# A minibinder against a Chloroflexota MoaD/ThiS family protein

A phenylalanine on one strand sits at the binding site of this target, a MoaD/ThiS family protein from a Chloroflexota bacterium. All structures and binding effects here were computed and would need experiments to confirm them.

Target sequence: MDISIQLDEPAWRMVGQKKISVRLDAESATLADVISELTKRFAALDAELRGHTGDFIPYSLFLNDEQVRWSEIARAPVHDGDRVRVILPIAGG

Starting 64-residue binder: PPLTIKKLYDVLRKKGMDPESPEDKKKVLKMLKKNGITDYDSDDEDDYKQARVKFALQNPEFLQ

The predicted pose of the binder on its target:
Amino acid sequence: MDISIQLDEPAWRMVGQKKISVRLDAESATLADVISELTKRFAALDAELRGHTGDFIPYSLFLNDEQVRWSEIARAPVHDGDRVRVILPIAGG
Amino acid sequence: PPLTIKKLYDVLRKKGMDPESPEDKKKVLKMLKKNGITDYDSDDEDDYKQARVKFALQNPEFLQ
Repeated sequence: MDISIQLDEPAWRMVGQKKISVRLDAESATLADVISELTKRFAALDAELRGHTGDFIPYSLFLNDEQVRWSEIARAPVHDGDRVRVILPIAGG
Repeated sequence: PPLTIKKLYDVLRKKGMDPESPEDKKKVLKMLKKNGITDYDSDDEDDYKQARVKFALQNPEFLQ
């Protein structure tokens, strides 16, 4: 299956591209699998997306039209052609 | 609660900034610029949608 990733600043500047296609060679996968594949491909994103403690990650995740909490990514199913957005909201945080 | 695009679009439509309306697009772009959101291509629907989502995440009270 193919998953489309769209990165926000500053993450996309660390990678050099705003849009990334992630291919998962599986019939079923979760958002956690997508994030794992993304960070394996781009080591700089692994540090950027994790934060320092794992309890706070400054980026917000959207799967298609719905926000997904970082604590729930292992339970969020993904399908071929899904879009994942990794957004850094600046307000308050 | 998690943000959804449906909720964002409902609020935008009520404020005369329907994201699916070409006539309202100038208002939406002005709102995004005023809020510092400029790193996007408004002719790329995926990029434009992300810019609107970012606005909502930065302004959670807008949805109330």

In the starting model, binder Leu3, Val53 and Leu57 rested on that phenylalanine, Phe62. The binder's N-terminal backbone hydrogen-bonded to target Asp65 and Gln67, while its third helix lay across target Arg85, Ile87 and Pro89. Substitutions always refer to the binder, and each step was made on the best design so far.

## Step 1: Lys26Gln/Lys49Ile

Lys26Gln/Lys49Ile appeared inconsequential for predicted binding. Binder position 26, in helix 2, had no steady target contact before or after. In helix 3, Ile49 packed against target Arg85, where lysine had brought a like charge close. That plausible relief produced no net gain, and the starting design was kept.

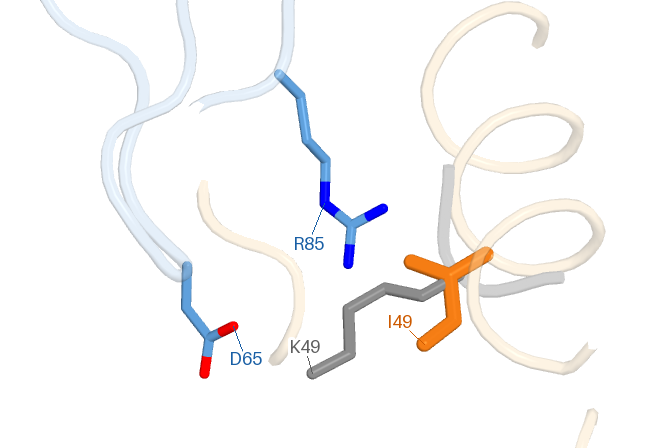
Lys49Ile near target Asp65 and Arg85, with the old side chain gray, the new one orange and target residues blue. Throughout, dashed lines are the polar contacts of just the one model drawn; the text counts only contacts that most of the models share.

## Step 2: Leu3Tyr/Lys49Ile/Gln50Ser/Gln58Met

The computed binding call for Leu3Tyr/Lys49Ile/Gln50Ser/Gln58Met was a large gain. Ser50 hydrogen-bonded to target Gln6 and Arg85, replacing glutamine's packing on Gln6 and Ile87. Met58 traded a hydrogen bond for wider nonpolar contact along target Pro89, Ile90 and Ala91. Tyr3 kept the backbone bonds to target Gln67 but left Phe62, which binder Leu8 now touched. Ile49 again met target Arg85.

A small polar residue among polar partners and a greasy one against a nonpolar loop both made chemical sense, but neither was tested alone. All four substitutions were carried forward.

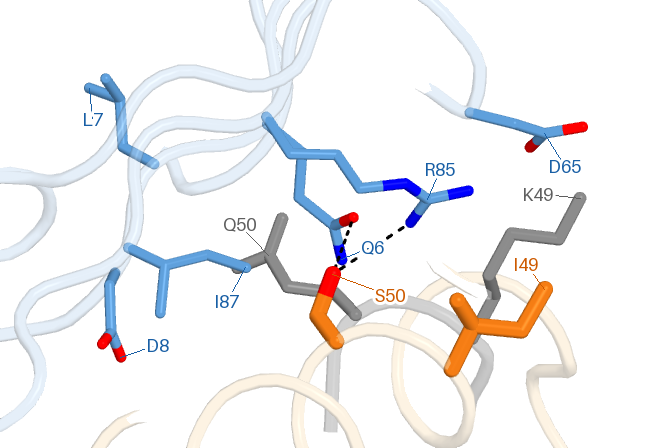
Gln50Ser and Lys49Ile with target Gln6, Arg85 and Ile87.

## Step 3: Tyr3Leu/Leu57Gln

Tyr3Leu/Leu57Gln counted as a heavy loser for predicted binding, and no reliable complex emerged. Leucine at binder position 3 had been compatible with the starting pose, so suspicion fell on Gln57, which put a polar amide where leucine had covered target Phe62 and Pro89. The pair was dropped.

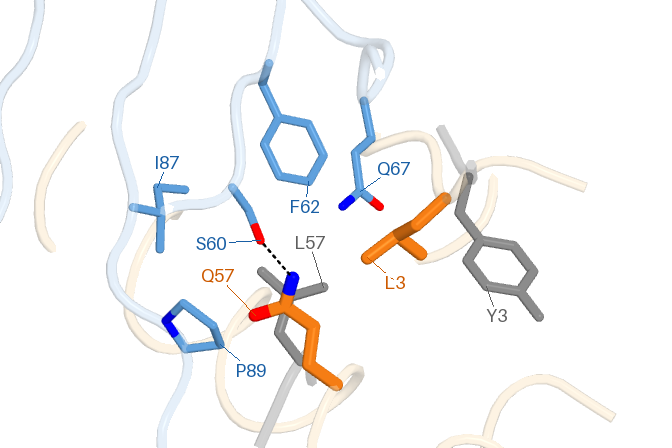
Tyr3Leu and Leu57Gln with target Phe62, Gln67 and Pro89.

## Step 4: Tyr3Glu/Ile5Leu/Leu8Met/Asp44Ser

The binder bearing Tyr3Glu/Ile5Leu/Leu8Met/Asp44Ser was predicted to engage the target far less tightly than the best design so far. Its placement was uncertain. The set altered the residue bonded to target Gln67, reshaped the helix 1 side chains on Phe62, and removed the charge paired with target Lys19. Any of these could have mattered, and none was kept.

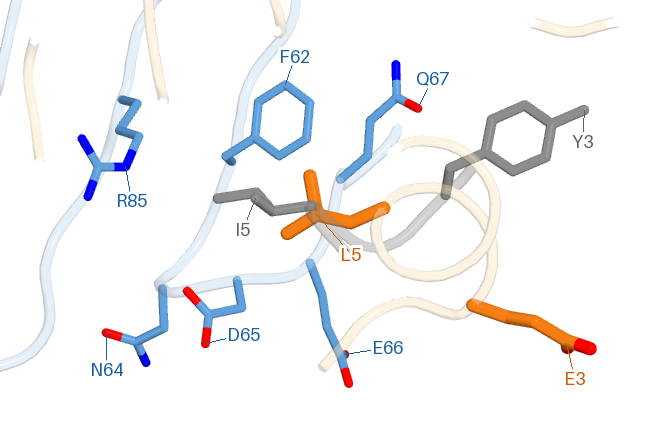
Ile5Leu and Tyr3Glu, overlaid on the earlier design's pose, near target Phe62, Asp65 and Gln67.

## Step 5: Leu8Phe/Lys54Ser

Introducing Leu8Phe/Lys54Ser sharply lowered predicted binding and left no dependable pose. Binder Lys54 had packed on target Ile87, formed a salt bridge with Asp8 and bonded to the Leu88 backbone. Serine was probably too short for those jobs, and the binder's new Phe8 may have crowded target Phe62. Both were discarded.

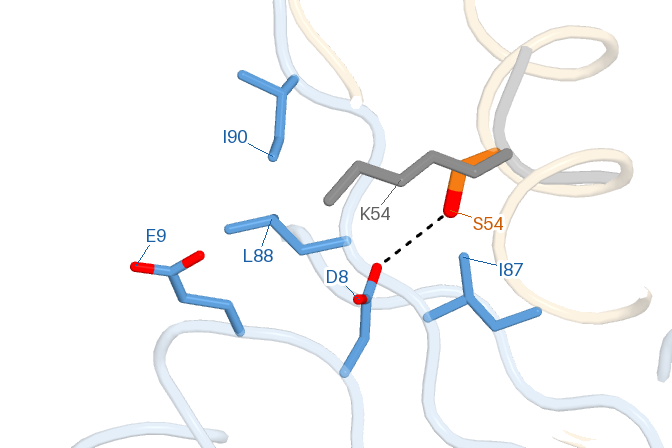
Lys54Ser with target Asp8, Ile87 and Leu88.

## Step 6: Tyr3Trp/Asp46Ser

Tyr3Trp/Asp46Ser appeared detrimental to modelled binding. Binder Trp3 reached target Phe62, while binder Leu8 lost touch with it. Ser46, in helix 3, exchanged salt bridges to target Arg83 and Arg85 for hydrogen bonds to both and to Gln6, which lost its bond to binder Ser50. Either rearrangement could have been costly, and the step 2 design stayed.

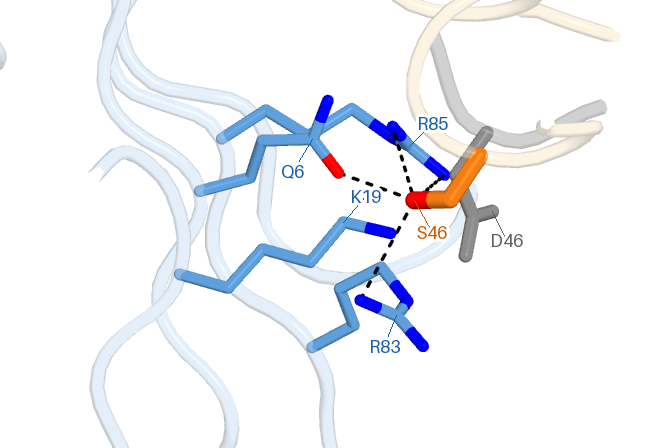
Asp46Ser with target Gln6, Arg83 and Arg85.

## Step 7: Pro1Glu/Tyr3Ile/Gly36Ser/Tyr40Phe

The computed call for Pro1Glu/Tyr3Ile/Gly36Ser/Tyr40Phe was a large loss of binding. Binder loop positions 1, 36 and 40 only grazed the target, before and after. Ile3 gained contact with target Phe62, but binder Ile5 and Leu8 both lost theirs, suggesting that helix 1 sat less well. The set was not adopted.

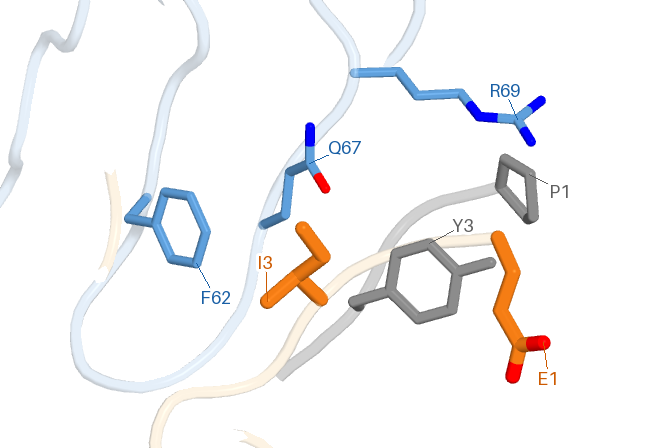
Tyr3Ile and Pro1Glu with target Phe62, Gln67 and Arg69.

## Step 8: Asp44Glu/Asp46Glu/Ser50Ile/Met58Leu

Asp44Glu/Asp46Glu/Ser50Ile/Met58Leu rated as a major loser for predicted binding and was set aside. No trustworthy pose was found. The glutamates kept their charge but may have overreached target Lys19, Arg83 and Arg85. Ile50 lacked the hydroxyl that had bonded to target Gln6 and Arg85, and Leu58 changed the shape facing Pro89.

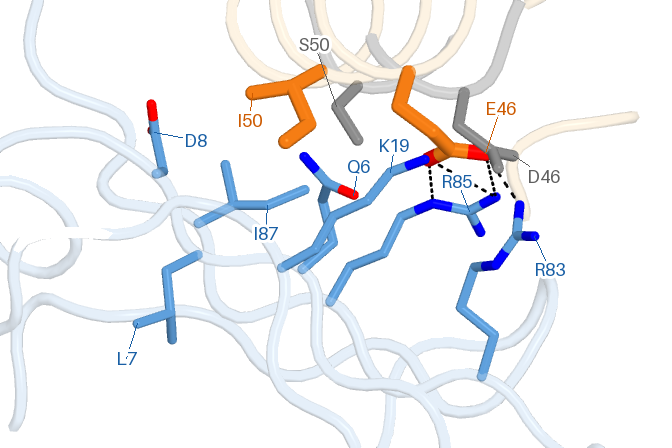
Asp46Glu and Ser50Ile with target Gln6, Arg83 and Arg85.

## Step 9: Pro1Ala/Val53Lys

With Pro1Ala/Val53Lys, the binder was expected to hold the target much more weakly than the best design so far. It could not be placed reliably and was dropped. Binder Pro1 had been peripheral, whereas Val53 had nestled against target Phe62 and Ile87. Burying a charge there was the likelier problem.

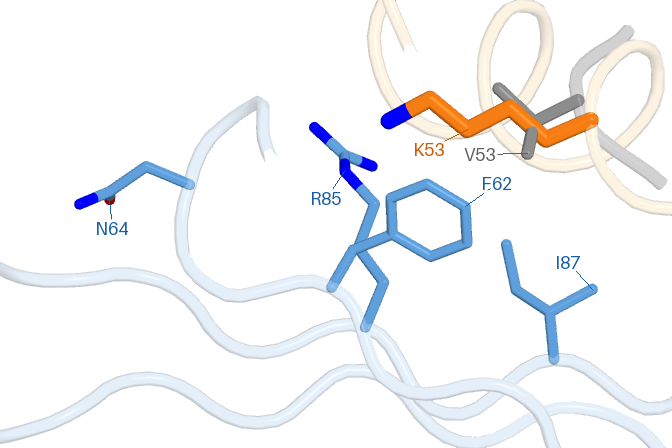
Val53Lys, overlaid on the earlier design's pose, with target Phe62 and Ile87.

## Step 10: Tyr3Leu/Ile5Glu/Asp46Ser/Ser50Glu

Introducing Tyr3Leu/Ile5Glu/Asp46Ser/Ser50Glu greatly reduced predicted binding, leaving the pose unresolved. Glu5 put an acid where isoleucine had packed on target Phe62 and Asp65, risking both burial and repulsion. Glu50 added bulk and charge beside target Gln6. Leu3 and Ser46 had each appeared in earlier modelled complexes, making them weaker suspects. Nothing was retained.

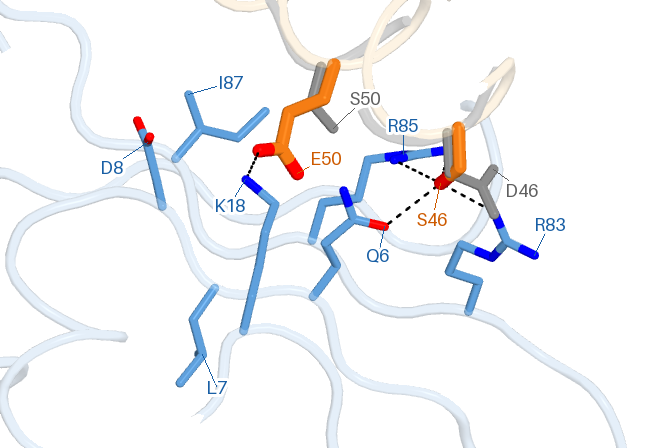
Ser50Glu and Asp46Ser with target Gln6, Arg83 and Arg85.

## Step 11: Ile5Leu/Asp47Glu/Ile49Leu/Ser50Gly

Ile5Leu/Asp47Glu/Ile49Leu/Ser50Gly appeared strongly detrimental to predicted binding. Binder Leu5 lost target Phe62 and the backbone bond to Asp65, and Tyr3's bonds to target Gln67 vanished too. Gly50 gave up serine's hydrogen bonds. Glu47 still paired with target Lys18, and Leu49 still packed on Arg85. The loosened N-terminus and missing hydroxyl seemed the likeliest causes, and the set was dropped.

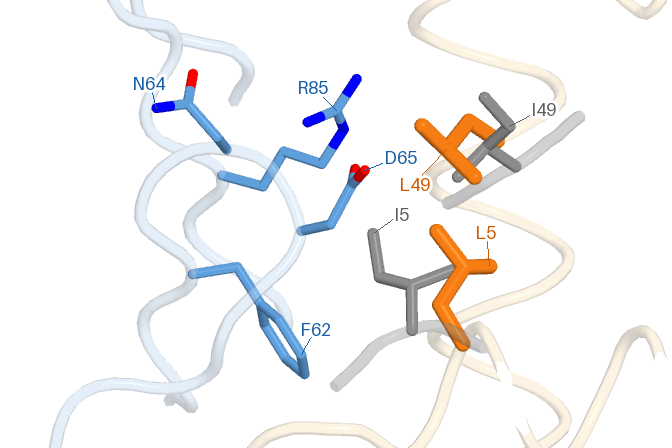
Ile5Leu and Ile49Leu with target Phe62, Asp65 and Arg85.

## Step 12: Pro2Gln/Thr4His/Asp46Glu/Lys54Met

For Pro2Gln/Thr4His/Asp46Glu/Lys54Met, the computed call was a steep loss of binding, with no credible pose. Met54 kept a long side chain but lost the charge that had paired with target Asp8. Binder Pro2's packing on target Gln67 and Arg69 was also at stake, as was Asp46's fit against Arg83 and Arg85. Thr4 had made little contact. All were discarded.

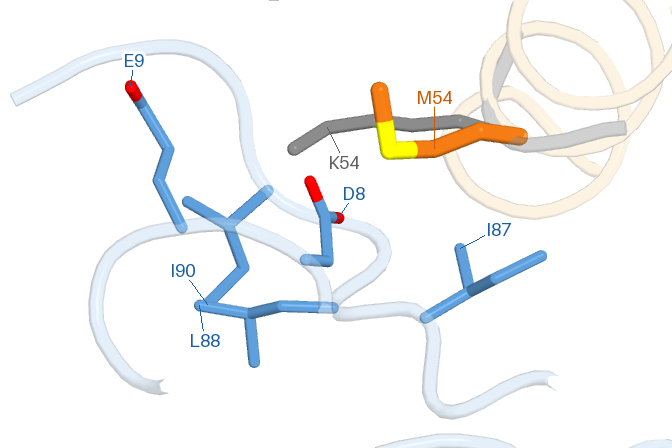
Lys54Met, overlaid on the earlier design's pose, with target Asp8, Ile87 and Leu88.

## Step 13: Ile5Leu/Ser50Phe/Leu57Gln/Met58Asn

Ile5Leu/Ser50Phe/Leu57Gln/Met58Asn came out as a heavy loser for predicted binding and was not kept. The complex could not be modelled confidently. Polar amides replaced the binder residues covering target Pro89, a large ring replaced the serine beside Arg85, and the contact with Phe62 was reshaped. Their effects could not be separated.

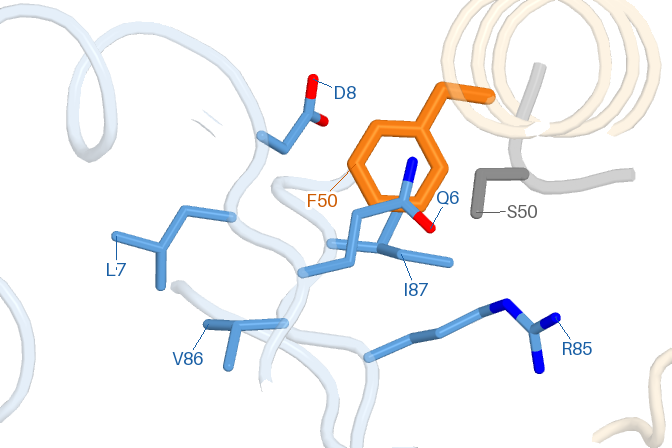
Ser50Phe with target Gln6, Arg85 and Ile87.

## Step 14: Pro1Asp/Ser50Trp

The binder carrying Pro1Asp/Ser50Trp was predicted to engage far more loosely than the best design so far. Asp1 gained a salt bridge to target Arg69, and Trp50 packed on Arg85 and Ile87. However, serine's hydrogen bonds disappeared, binder Asp46 lost its backbone bond to target Arg85, and Ile5 left Phe62. The bulky ring may have pushed the binder off its seat. The pair was dropped.

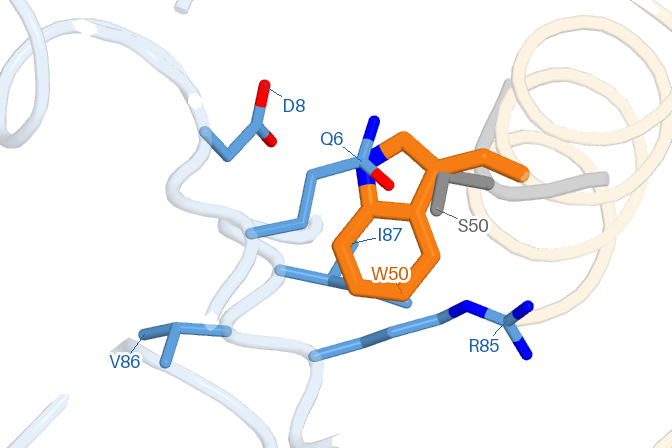
Ser50Trp with target Gln6, Arg85 and Ile87.

## Step 15: Asp46Ser/Asp47Glu

Introducing Asp46Ser/Asp47Glu raised predicted binding, and both were carried forward. Ser46 replaced aspartate's salt bridges with hydrogen bonds to target Gln6, Arg83 and Arg85. Glu47 released target Gln6 but kept the salt bridge to Lys18, which also paired with binder Asp39.

Each substitution had appeared in losing sets. Either their companions were responsible there, or the two worked together, with Ser46 taking over target Gln6 as position 47 let go.

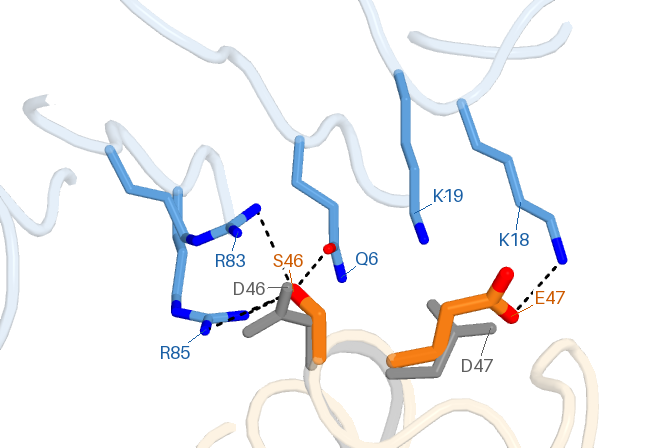
Asp46Ser and Asp47Glu with target Gln6, Lys18, Arg83 and Arg85.

## Step 16: Lys30Asp/Arg52Ile

Lys30Asp/Arg52Ile appeared very detrimental to computed binding and was not adopted. Neither position, in binder helices 2 and 3, held a steady target contact before or after. Binder Leu8 left target Phe62 and the N-terminal contacts shifted, but this did not explain so large a loss. An effect on the binder's own fold was possible.

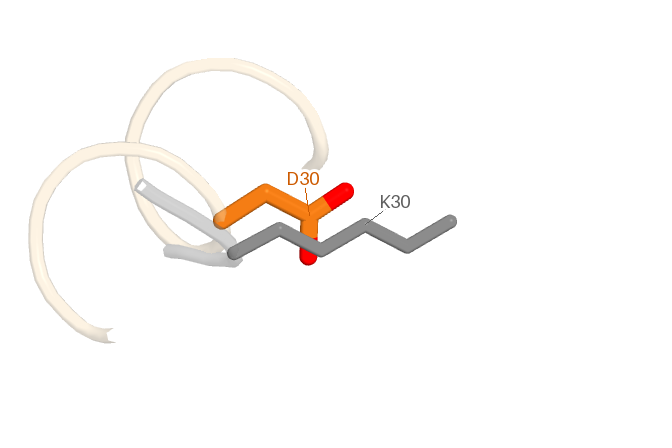
Lys30Asp, with no target residue close enough to be drawn.

## The resulting design

The best design overall came from step 15 and carried Leu3Tyr/Asp46Ser/Asp47Glu/Lys49Ile/Gln50Ser/Gln58Met. Its interface was modelled confidently, and its predicted binding far exceeded the start's.

Final sequence: PPYTIKKLYDVLRKKGMDPESPEDKKKVLKMLKKNGITDYDSDDESEYISARVKFALMNPEFLQ

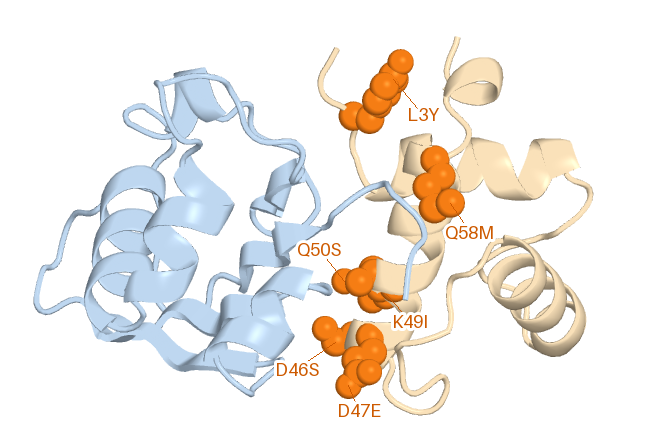
The final complex, with the target pale blue, the binder pale orange and side chains that differ from the start as orange spheres.

## What the target wants

The predictions favored nonpolar cover for target Phe62, Ile87 and the Pro89 loop, supplied by binder Ile5, Leu8, Val53, Leu57 and Met58. Backbone bonds from binder Tyr3 and Ile5 held target Gln67 and Asp65.

Around target Gln6, Arg83 and Arg85, they favored small hydrogen-bonding serines at binder positions 46 and 50, with Ile49 alongside. Complementary charges completed the interface: binder Lys54 met target Asp8, and binder Asp39, Asp44 and Glu47 met target Arg13, Lys18 and Lys19.

Although no substitution was tested alone, the predictions argued against polar or charged residues on the nonpolar patch, bulk or glycine at binder position 50, replacing Ile5 or Lys54, and assuming that positions without target contacts were free to change.